# A nanobody on the helical face of a stress-response A/B barrel protein

The surface covered by this nanobody was mostly helical, running from polar and charged side chains to a hydrophobic patch of methionine and proline, with a loop lysine nearby. It belonged to a stress-response A/B barrel domain-containing protein.

Target sequence: MPSPEPNYTISMIVHTFAFRWKPEATQDQKDRALTEIRALQGQIPGLLETMAGVNISPRSQGYELGGVMKFADKAALDAYSDHPVHQKLLSWLMPLINPIEVDFEA

Starting nanobody: QVQLVETGGGLVQPGGSLKLSCAASGSTGRILVMGWYRQAPGKQRELVATMTRFGAFNSEDSVKGRFTISRDNAKNTVYLQMNSLKPEDTAVYYCNAFVYGRHVEEYWGQGTQVTVSS

Here is the predicted structure of the unmutated complex.
């Protein structure tokens, strides 16, 4: 009997992240970040799911925003890094945050 | 370990132009965002403009239409073209880079003085 092929097409990459905000970040900027992060869904090839919100954990270590993005594969995650929509977000967001990232296969 | 060197500052009359350069050296392959900040006497340092590796940019409202940020990736250099300069643009201009490593780190140049004459 032939062995089933490994299921290469469901080897997702889960990109998780959280931000501490710089002191100069305004509430409007924080709200804009959530809106624009959520809006990435549907604009990025291979981005299967996007969730982001305000951190409600009492054990937050100061990270006030958290998010999860699920990518079809590693190539999709790598292409996201260079994608124009992501790059525009970074141009204004990066100076306002101290981010941490956790990326893994699932 | 990124070093940033600014050049191009100087004295200019109101309405004049200057072009600042910031050359990055060292471990430049992980630079995510480069940009310009300025600090006027007695004021806090403020963001002027940023540019990502692939050319996406943002700028402060007070300089939009007057200042243009650009980059030369082959030279790891960003530029700030400053037109229609006003006395309120007088400041030390600092280059800044956000670098991806184990965490995002910021690097700063030593600054270049821009003075718009009285």
């Amino acid at each position: 009997m032939p062995s089933p092929e490994p299921n290469y097409t469901i080897s997702m990459i889960v990109h998780t992240f959280a931000f501490r905000w710089k002191p100069e970040a305004t509430q409007d900027q924080k709200d804009r970040a959530l809106t624009e992060i959520r809006a990435l869904q549907g604009q990025i090839p291979g981005l299967l799911e996007t969730m982001a919100g305000v951190n409600i954990s009492p054990r937050s270590q100061g990270y006030e925003l958290g998010g999860v993005m699920k990518f079809a594969d590693k190539a999709a995650l790598d292409a996201y890094s260079d994608h124009p929509v992501h790059q525009k977000l970074l141009s204004w967001l990066m100076p306002l945050i101290n981010p941490i990232e956790v990326d893994f296969e699932a | 370990q990124v070093q940033l060197v600014e050049t191009g500052g100087g004295l200019v009359q109101p309405g004049g132009s200057l072009k600042l350069s910031c050359a990055a050296s060292g471990s430049t392959g992980r630079i995510l965002v480069m940009g310009w900040y300025r600090q006027a006497p007695g004021k806090q340092r403020e963001l002027v403009a940023t540019m990502t590796r692939f050319g996406a940019f943002n700028s402060e409202d007070s300089v939009k239409g007057r200042f243009t940020i650009s980059r030369d990736n082959a030279k790891n250099t960003v530029y700030l073209q400053m037109n229609s300069l006003k006395p309120e643009d007088t400041a030390v201009y600092y280059c800044n880079a956000f670098v991806y490593g184990r965490h995002v780190e910021e690097y700063w140049g030593q600054g270049t003085q821009v003075t718009v004459s009285s």

All structures and changes in binding described here were computed, and none was measured. Residues are numbered sequentially along each chain, without an antibody numbering scheme.

At the start, the nanobody's CDR2 loop lay along the target from D82 to W92. CDR1 reached target M94, while CDR3 covered M94, P95 and P99 and formed a salt bridge with K22. Each nanobody mutant was made from, and compared with, the best design so far, called the parent.

## CDR3 at the hydrophobic patch

V104 in CDR3 rested against target M94 and P99, and V104→I lengthened it by one carbon. The predicted consequence for complex formation was essentially nil, so valine stayed. Isoleucine met the same two residues, suggesting that the extra carbon found little more to bury.

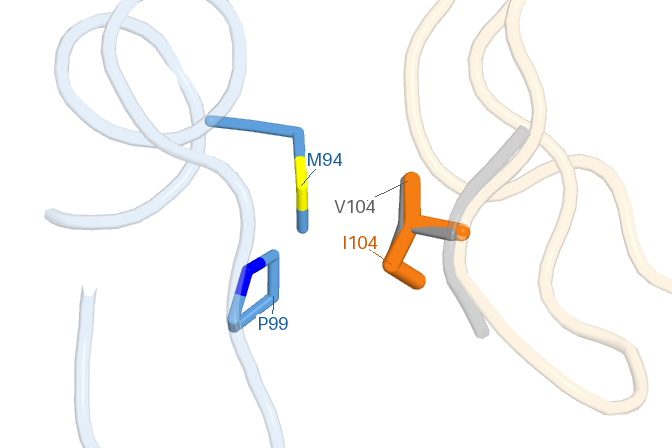
V104→I beside target M94 and P99, with the old side chain gray, the new one orange and target residues blue. The close-ups each come from a single predicted structure, whose polar contacts are dashed; some don't hold up in repeat predictions, and the text doesn't count them.

## CDR2 along the helix

T52→N and F54→I were made together. T52 had hydrogen-bonded to target Q87 while nestling among Q87, L90 and S91, and F54 had leaned on target D82 and Q87. I'd call the pair a heavy loser in predicted binding. The mutant could not be placed reliably on the target. Asparagine may have fitted threonine's niche poorly, but the loss of the aromatic ring could also have contributed.

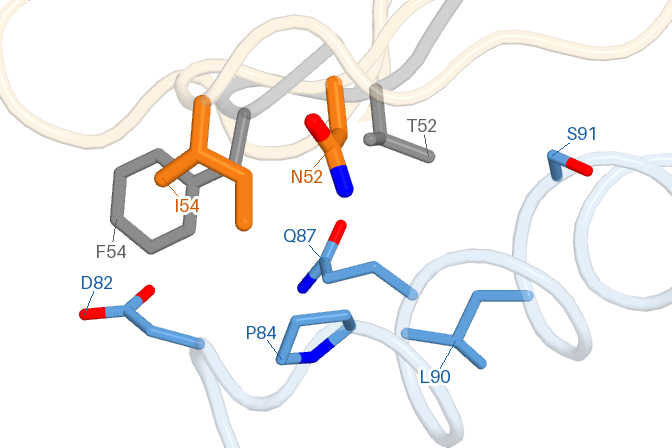
T52→N and F54→I with target D82, P84, Q87, L90 and S91.

A56→T enlarged a small CDR2 side chain that sat against target Q87. The modelled interaction lost a great deal of strength against the parent. Threonine touched both Q87 and K88, and nanobody V33 gained contact with target L90. These additions did not explain the loss, although a branched side chain may have been awkward to accommodate so close to the helix.

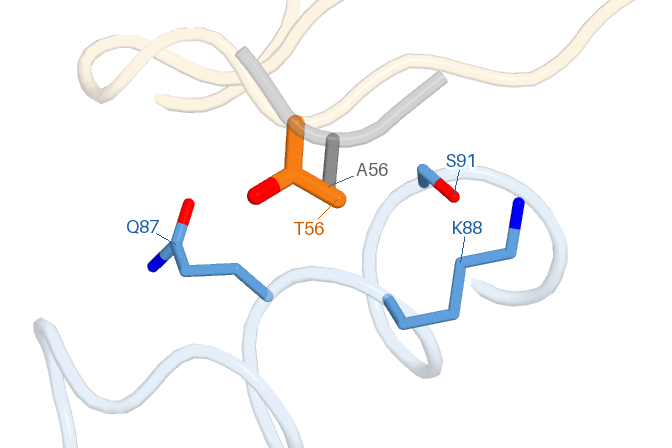
A56→T beside target Q87, K88 and S91.

T50→S removed a methyl group from a CDR2 residue that hydrogen-bonded to the backbone of target S91. For complex formation, the computed result was a loss. Serine kept the hydrogen bond, so the methyl probably had a role of its own, perhaps in filling space or holding the hydroxyl in position.

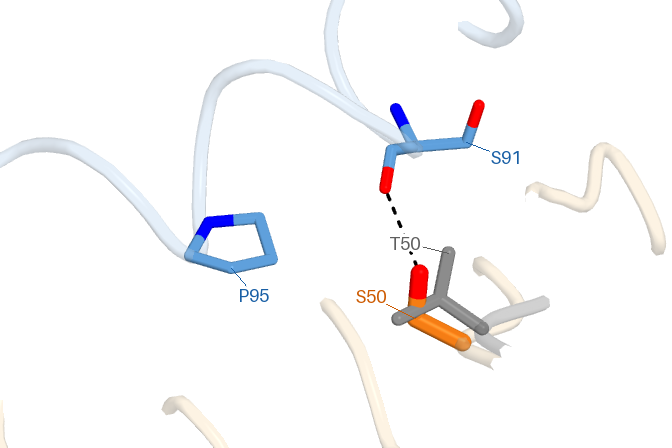
T50→S with target S91 and P95.

The next mutant combined T50→I, at that same link to S91, with Y100→H in CDR3, where tyrosine only grazed target E101. I'd count it a predicted loser for binding. Isoleucine lay against target S91 and P95 but had no hydroxyl for the hydrogen bond, and histidine still only grazed E101. The F54 backbone gained a bond to target Q87, whereas F57 lost its backbone bond to target K88, N58 left target W92 and V104 left target M94. The interface seemed to have shifted, though neither substitution could be blamed alone.

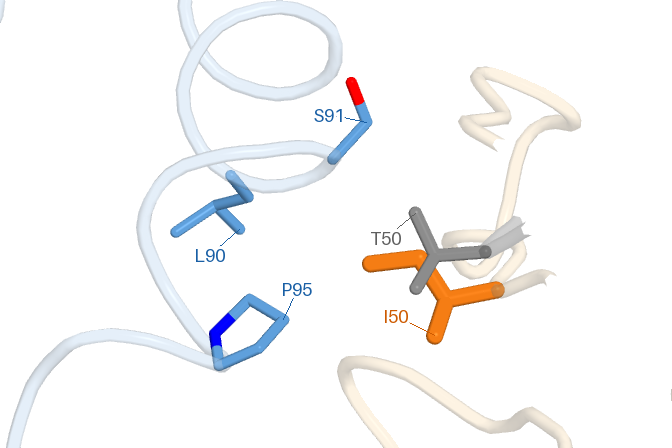
T50→I among target L90, S91 and P95.

F57→I changed the CDR2 residue whose backbone hydrogen-bonded to target K88. The predicted interaction was weaker than the parent's. That bond disappeared and isoleucine merely brushed target S91, although the F54 backbone gained a bond to target Q87. A side chain can influence where its backbone lies, and this one may have nudged the loop.

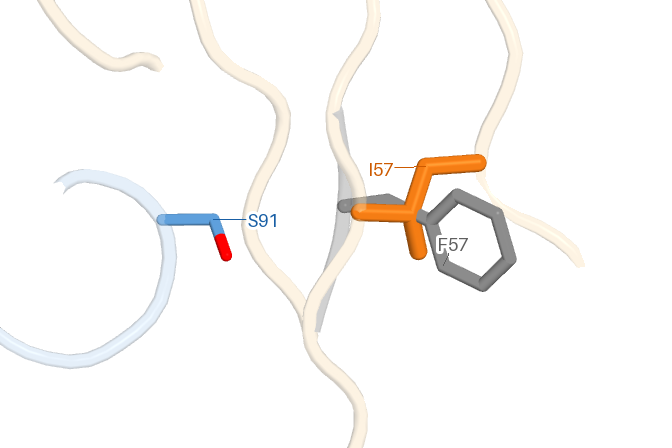
F57→I beside target S91.

T52→Q lengthened the residue tucked among target Q87, L90 and S91, while F98→W enlarged the CDR3 ring covering target M94 and P95. Their expected consequence for complex formation was a large loss. No dependable bound arrangement emerged. Both substitutions added bulk at existing contacts, so crowding at either site was plausible.

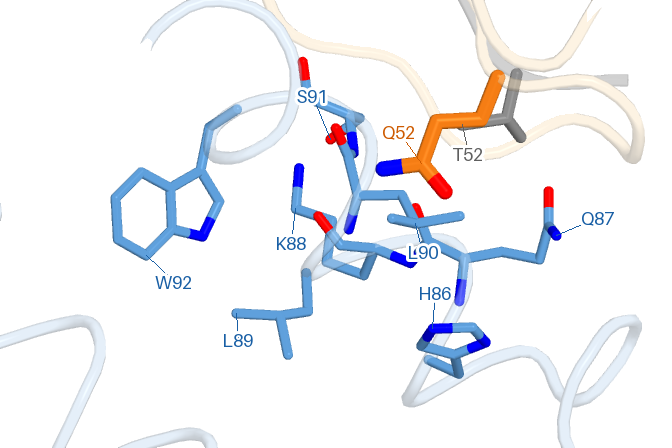
T52→Q, with the mutant laid onto the parent's pose, beside target H86 through W92.

A56→G took away the methyl group that touched target Q87. I'd call this a loser for modelled binding. Glycine only skimmed Q87, K88 and S91, even as V33 reached target L90 and the F54 and F57 backbones gained bonds to target Q87 and S91, respectively. Taken with the threonine mutant, this suggested that alanine was about the size the space allowed, while also keeping the loop less flexible than glycine would.

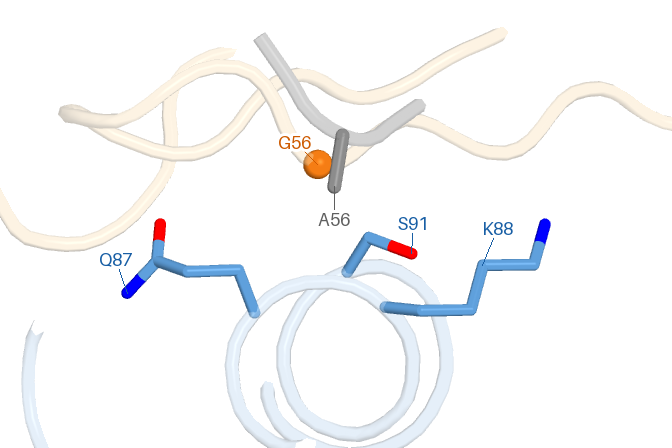
A56→G with target Q87, K88 and S91.

F57→L put an aliphatic side chain on the residue whose backbone bonded to target K88. The computed interaction lost strength relative to the parent. Leucine kept that bond and added a backbone bond to target S91, so the contacts did not account for the result. As with isoleucine, an effect on loop shape was possible.

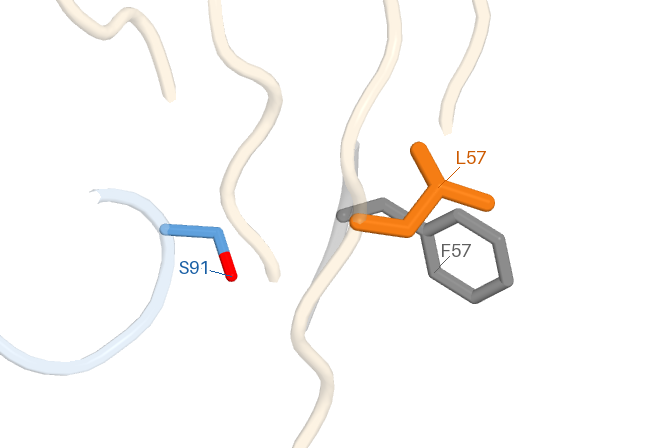
F57→L next to target S91.

N58→H replaced a CDR2 amide lying against target S91 and W92. The predicted effect on complex formation was a gain, and this mutant became the parent. Histidine kept both neighbours, and L47 in the nanobody framework came into contact with target P95. The flat imidazole ring may have offered tryptophan a better surface while remaining polar enough to sit beside serine.

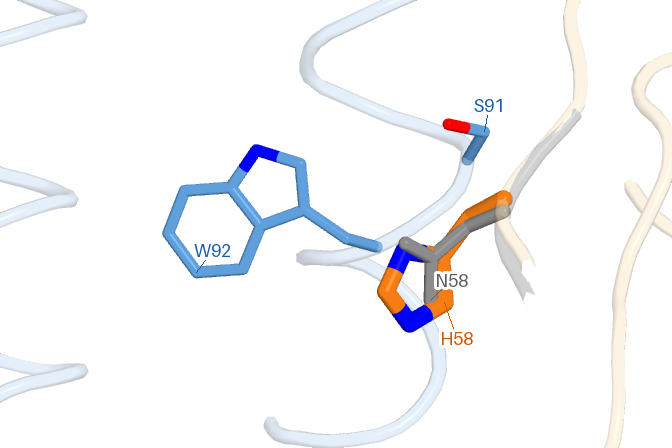
N58→H beside target S91 and W92.

F54→K exchanged the ring resting on target D82 and Q87 for a flexible, positively charged chain. I'd call it a predicted winner for binding, and it was carried forward with H58. Lysine still touched both residues, formed a salt bridge with D82 and bonded to Q87 through its backbone. A positive charge probably suited this acidic, polar spot better than an aromatic ring. The backbone bond alone was a less convincing explanation, since it had also appeared in mutants that fared worse.

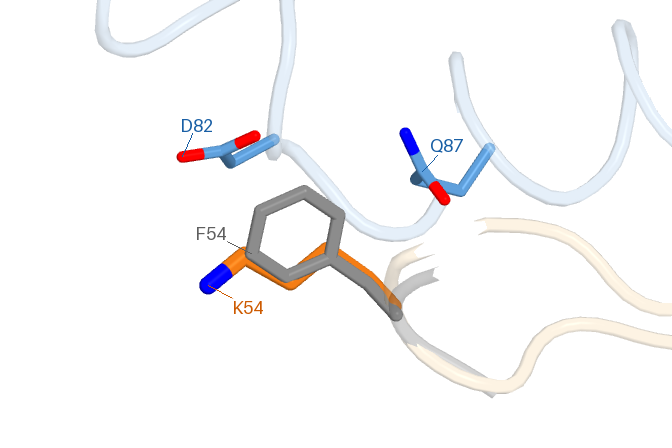
F54→K with target D82 and Q87.

## The three CDRs across the helix and hydrophobic patch

F57→T, at the backbone link to target K88, was paired with Y100→D, at a CDR3 position with no steady hold on the target. The modelled interaction gained strength over the parent, and both substitutions were kept. Threonine preserved the K88 bond, and aspartate made no lasting contact either. The contacts therefore left the gain unexplained, and neither substitution could take sole credit.

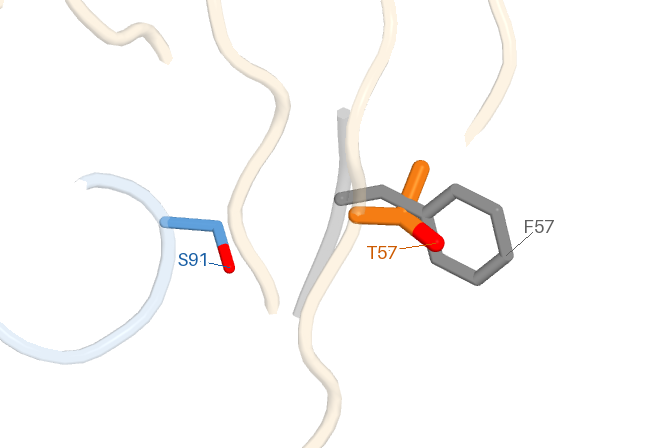
F57→T beside target S91.

F98→K replaced the CDR3 ring over target M94 and P95. For complex formation, the prediction was a loss. Lysine kept both contacts and hydrogen-bonded to the backbones of target M94 and I97. Nanobody L32 also reached M94, and nanobody Y37 bonded to the P95 backbone. These bonds probably failed to repay the cost of removing a broad nonpolar surface and drawing a charge partly out of water.

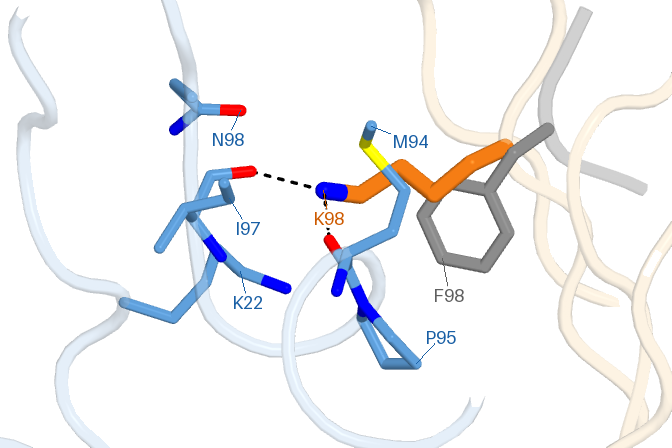
F98→K among target K22, M94, P95, I97 and N98.

T50→Q put a longer polar side chain at the hydrogen bond to the target's S91 backbone. I'd call it a loser by a wide margin in predicted binding. Its position on the target was too uncertain for contacts to be read. Together with the serine and isoleucine mutants, it suggested that this site favored both threonine's compact, branched shape and its hydroxyl.

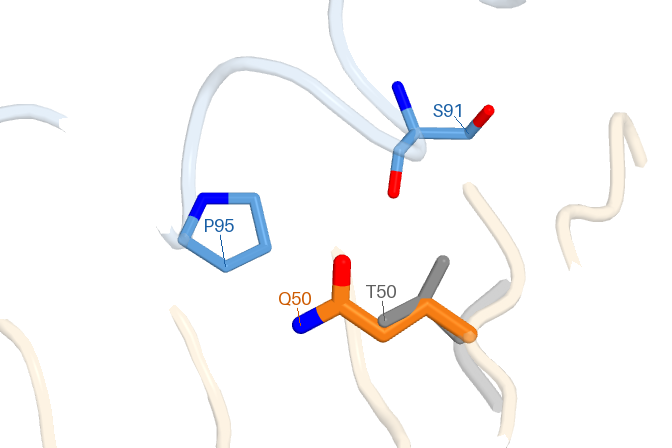
T50→Q with target S91 and P95.

R53→E reversed the charge of a CDR2 residue that formed a salt bridge with target D82, and H58→R replaced the ring against target S91 and W92. The predicted interaction was far weaker than the parent's. Glutamate lost the bridge and only brushed target Q87. Arginine kept histidine's neighbours, but L47 parted from target P95. Repulsion between E53 and D82 was a likely contributor, although its effect could not be separated from that of R58.

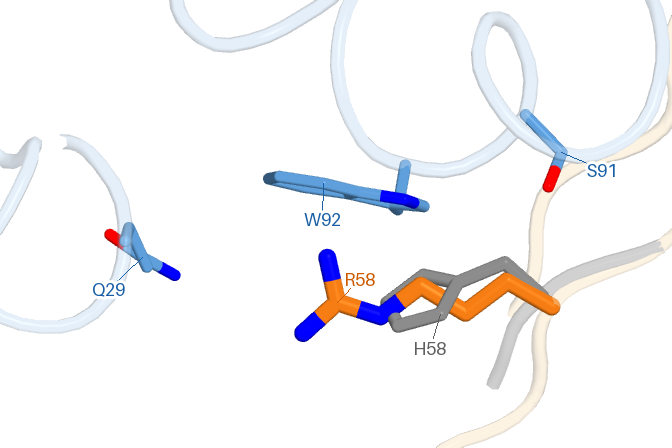
H58→R with target Q29, S91 and W92.

V33→K changed the CDR1 contact with target M94, while T52→S trimmed the residue that bonded to target Q87 and touched L90 and S91. The computed consequence for complex formation was a large loss. The mutant had no trustworthy placement on the target. A charge beside methionine, a looser fit against the helix, or both could have been responsible.

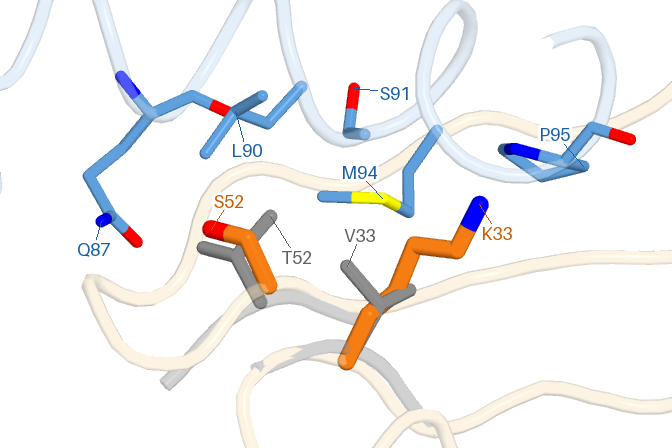
T52→S and V33→K, with the mutant laid onto the parent's pose, near target Q87, L90, S91, M94 and P95.

## The two ends of the site

V104→I was made again, now in a parent whose valine touched only target M94. I'd call it neutral for predicted binding, and it was not kept. Isoleucine reached target P99 as well, and nanobody L32 met M94, with no evident benefit. In both backgrounds, either branched hydrophobic residue seemed sufficient.

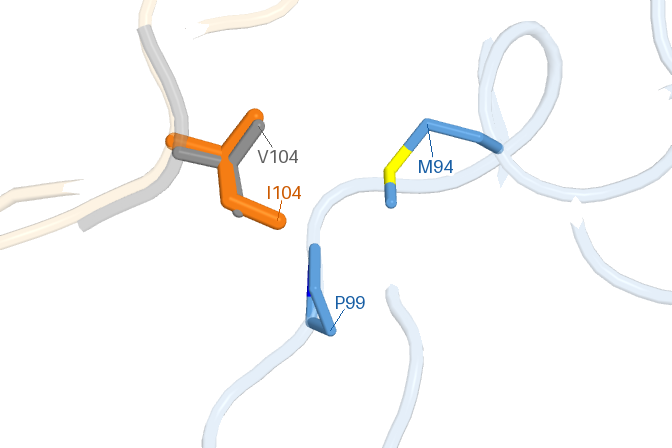
V104→I with target M94 and P99.

K54→R exchanged one positive side chain for another. In this parent, lysine touched target D82 and Q87 and kept its backbone bond to Q87, though its salt bridge was no longer seen. The modelled interaction held about the parent's strength, so lysine stayed. Arginine made the same contacts, consistent with a site that accepted either long, basic side chain.

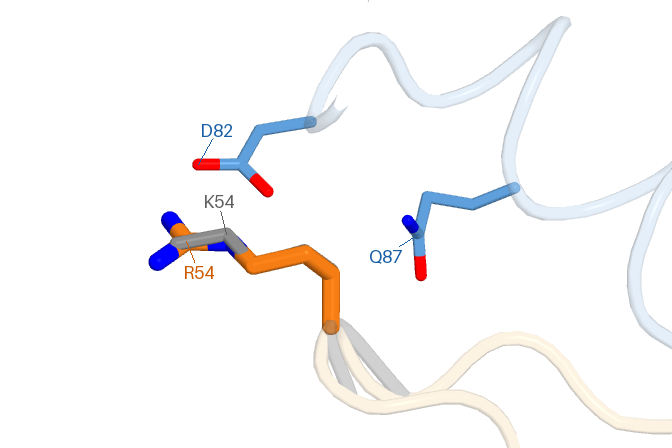
K54→R beside target D82 and Q87.

## The whole interface

The best design carried F54→K, F57→T, N58→H and Y100→D, and it was predicted to bind far better than the starting nanobody. Its interface was modelled with confidence.

Final nanobody: QVQLVETGGGLVQPGGSLKLSCAASGSTGRILVMGWYRQAPGKQRELVATMTRKGATHSEDSVKGRFTISRDNAKNTVYLQMNSLKPEDTAVYYCNAFVDGRHVEEYWGQGTQVTVSS

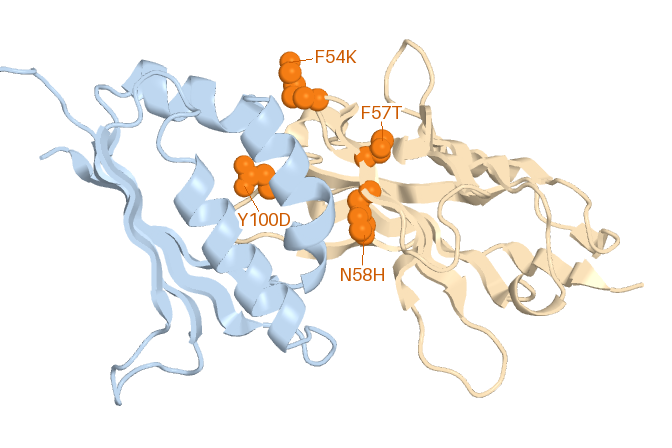
The final complex, with the target pale blue, the nanobody pale orange and the side chains that differ from the start as orange spheres.

Along the helix, the predictions favored small, closely fitted CDR2 residues: T50 bonded to the target's S91 backbone, T52 bonded to target Q87, and A56 lay against that same glutamine. Both larger and smaller replacements fared worse, although T52 was only ever changed alongside another residue. Histidine was favored at 58, beside target S91 and W92. At 57, isoleucine and leucine were best avoided, while threonine was supported only in combination with D100.

Near target D82, the predictions favored positive charge, with R53 making the salt bridge and either lysine or arginine at 54. Over target M94 and P95 they favored nonpolar cover from V33, L47, F98 and valine or isoleucine at 104. The salt bridge from E106 to target K22 was present in both the starting and final designs, but was never tested.

The changes to avoid, on these predictions, were resizing the small residues against the helix and putting lysine at 98. Paired substitutions also cautioned against lysine at 33 and an acid at 53. Extra contacts often accompanied weaker predicted binding, so the better guide was whether a side chain matched its patch of the target in size, polarity and charge.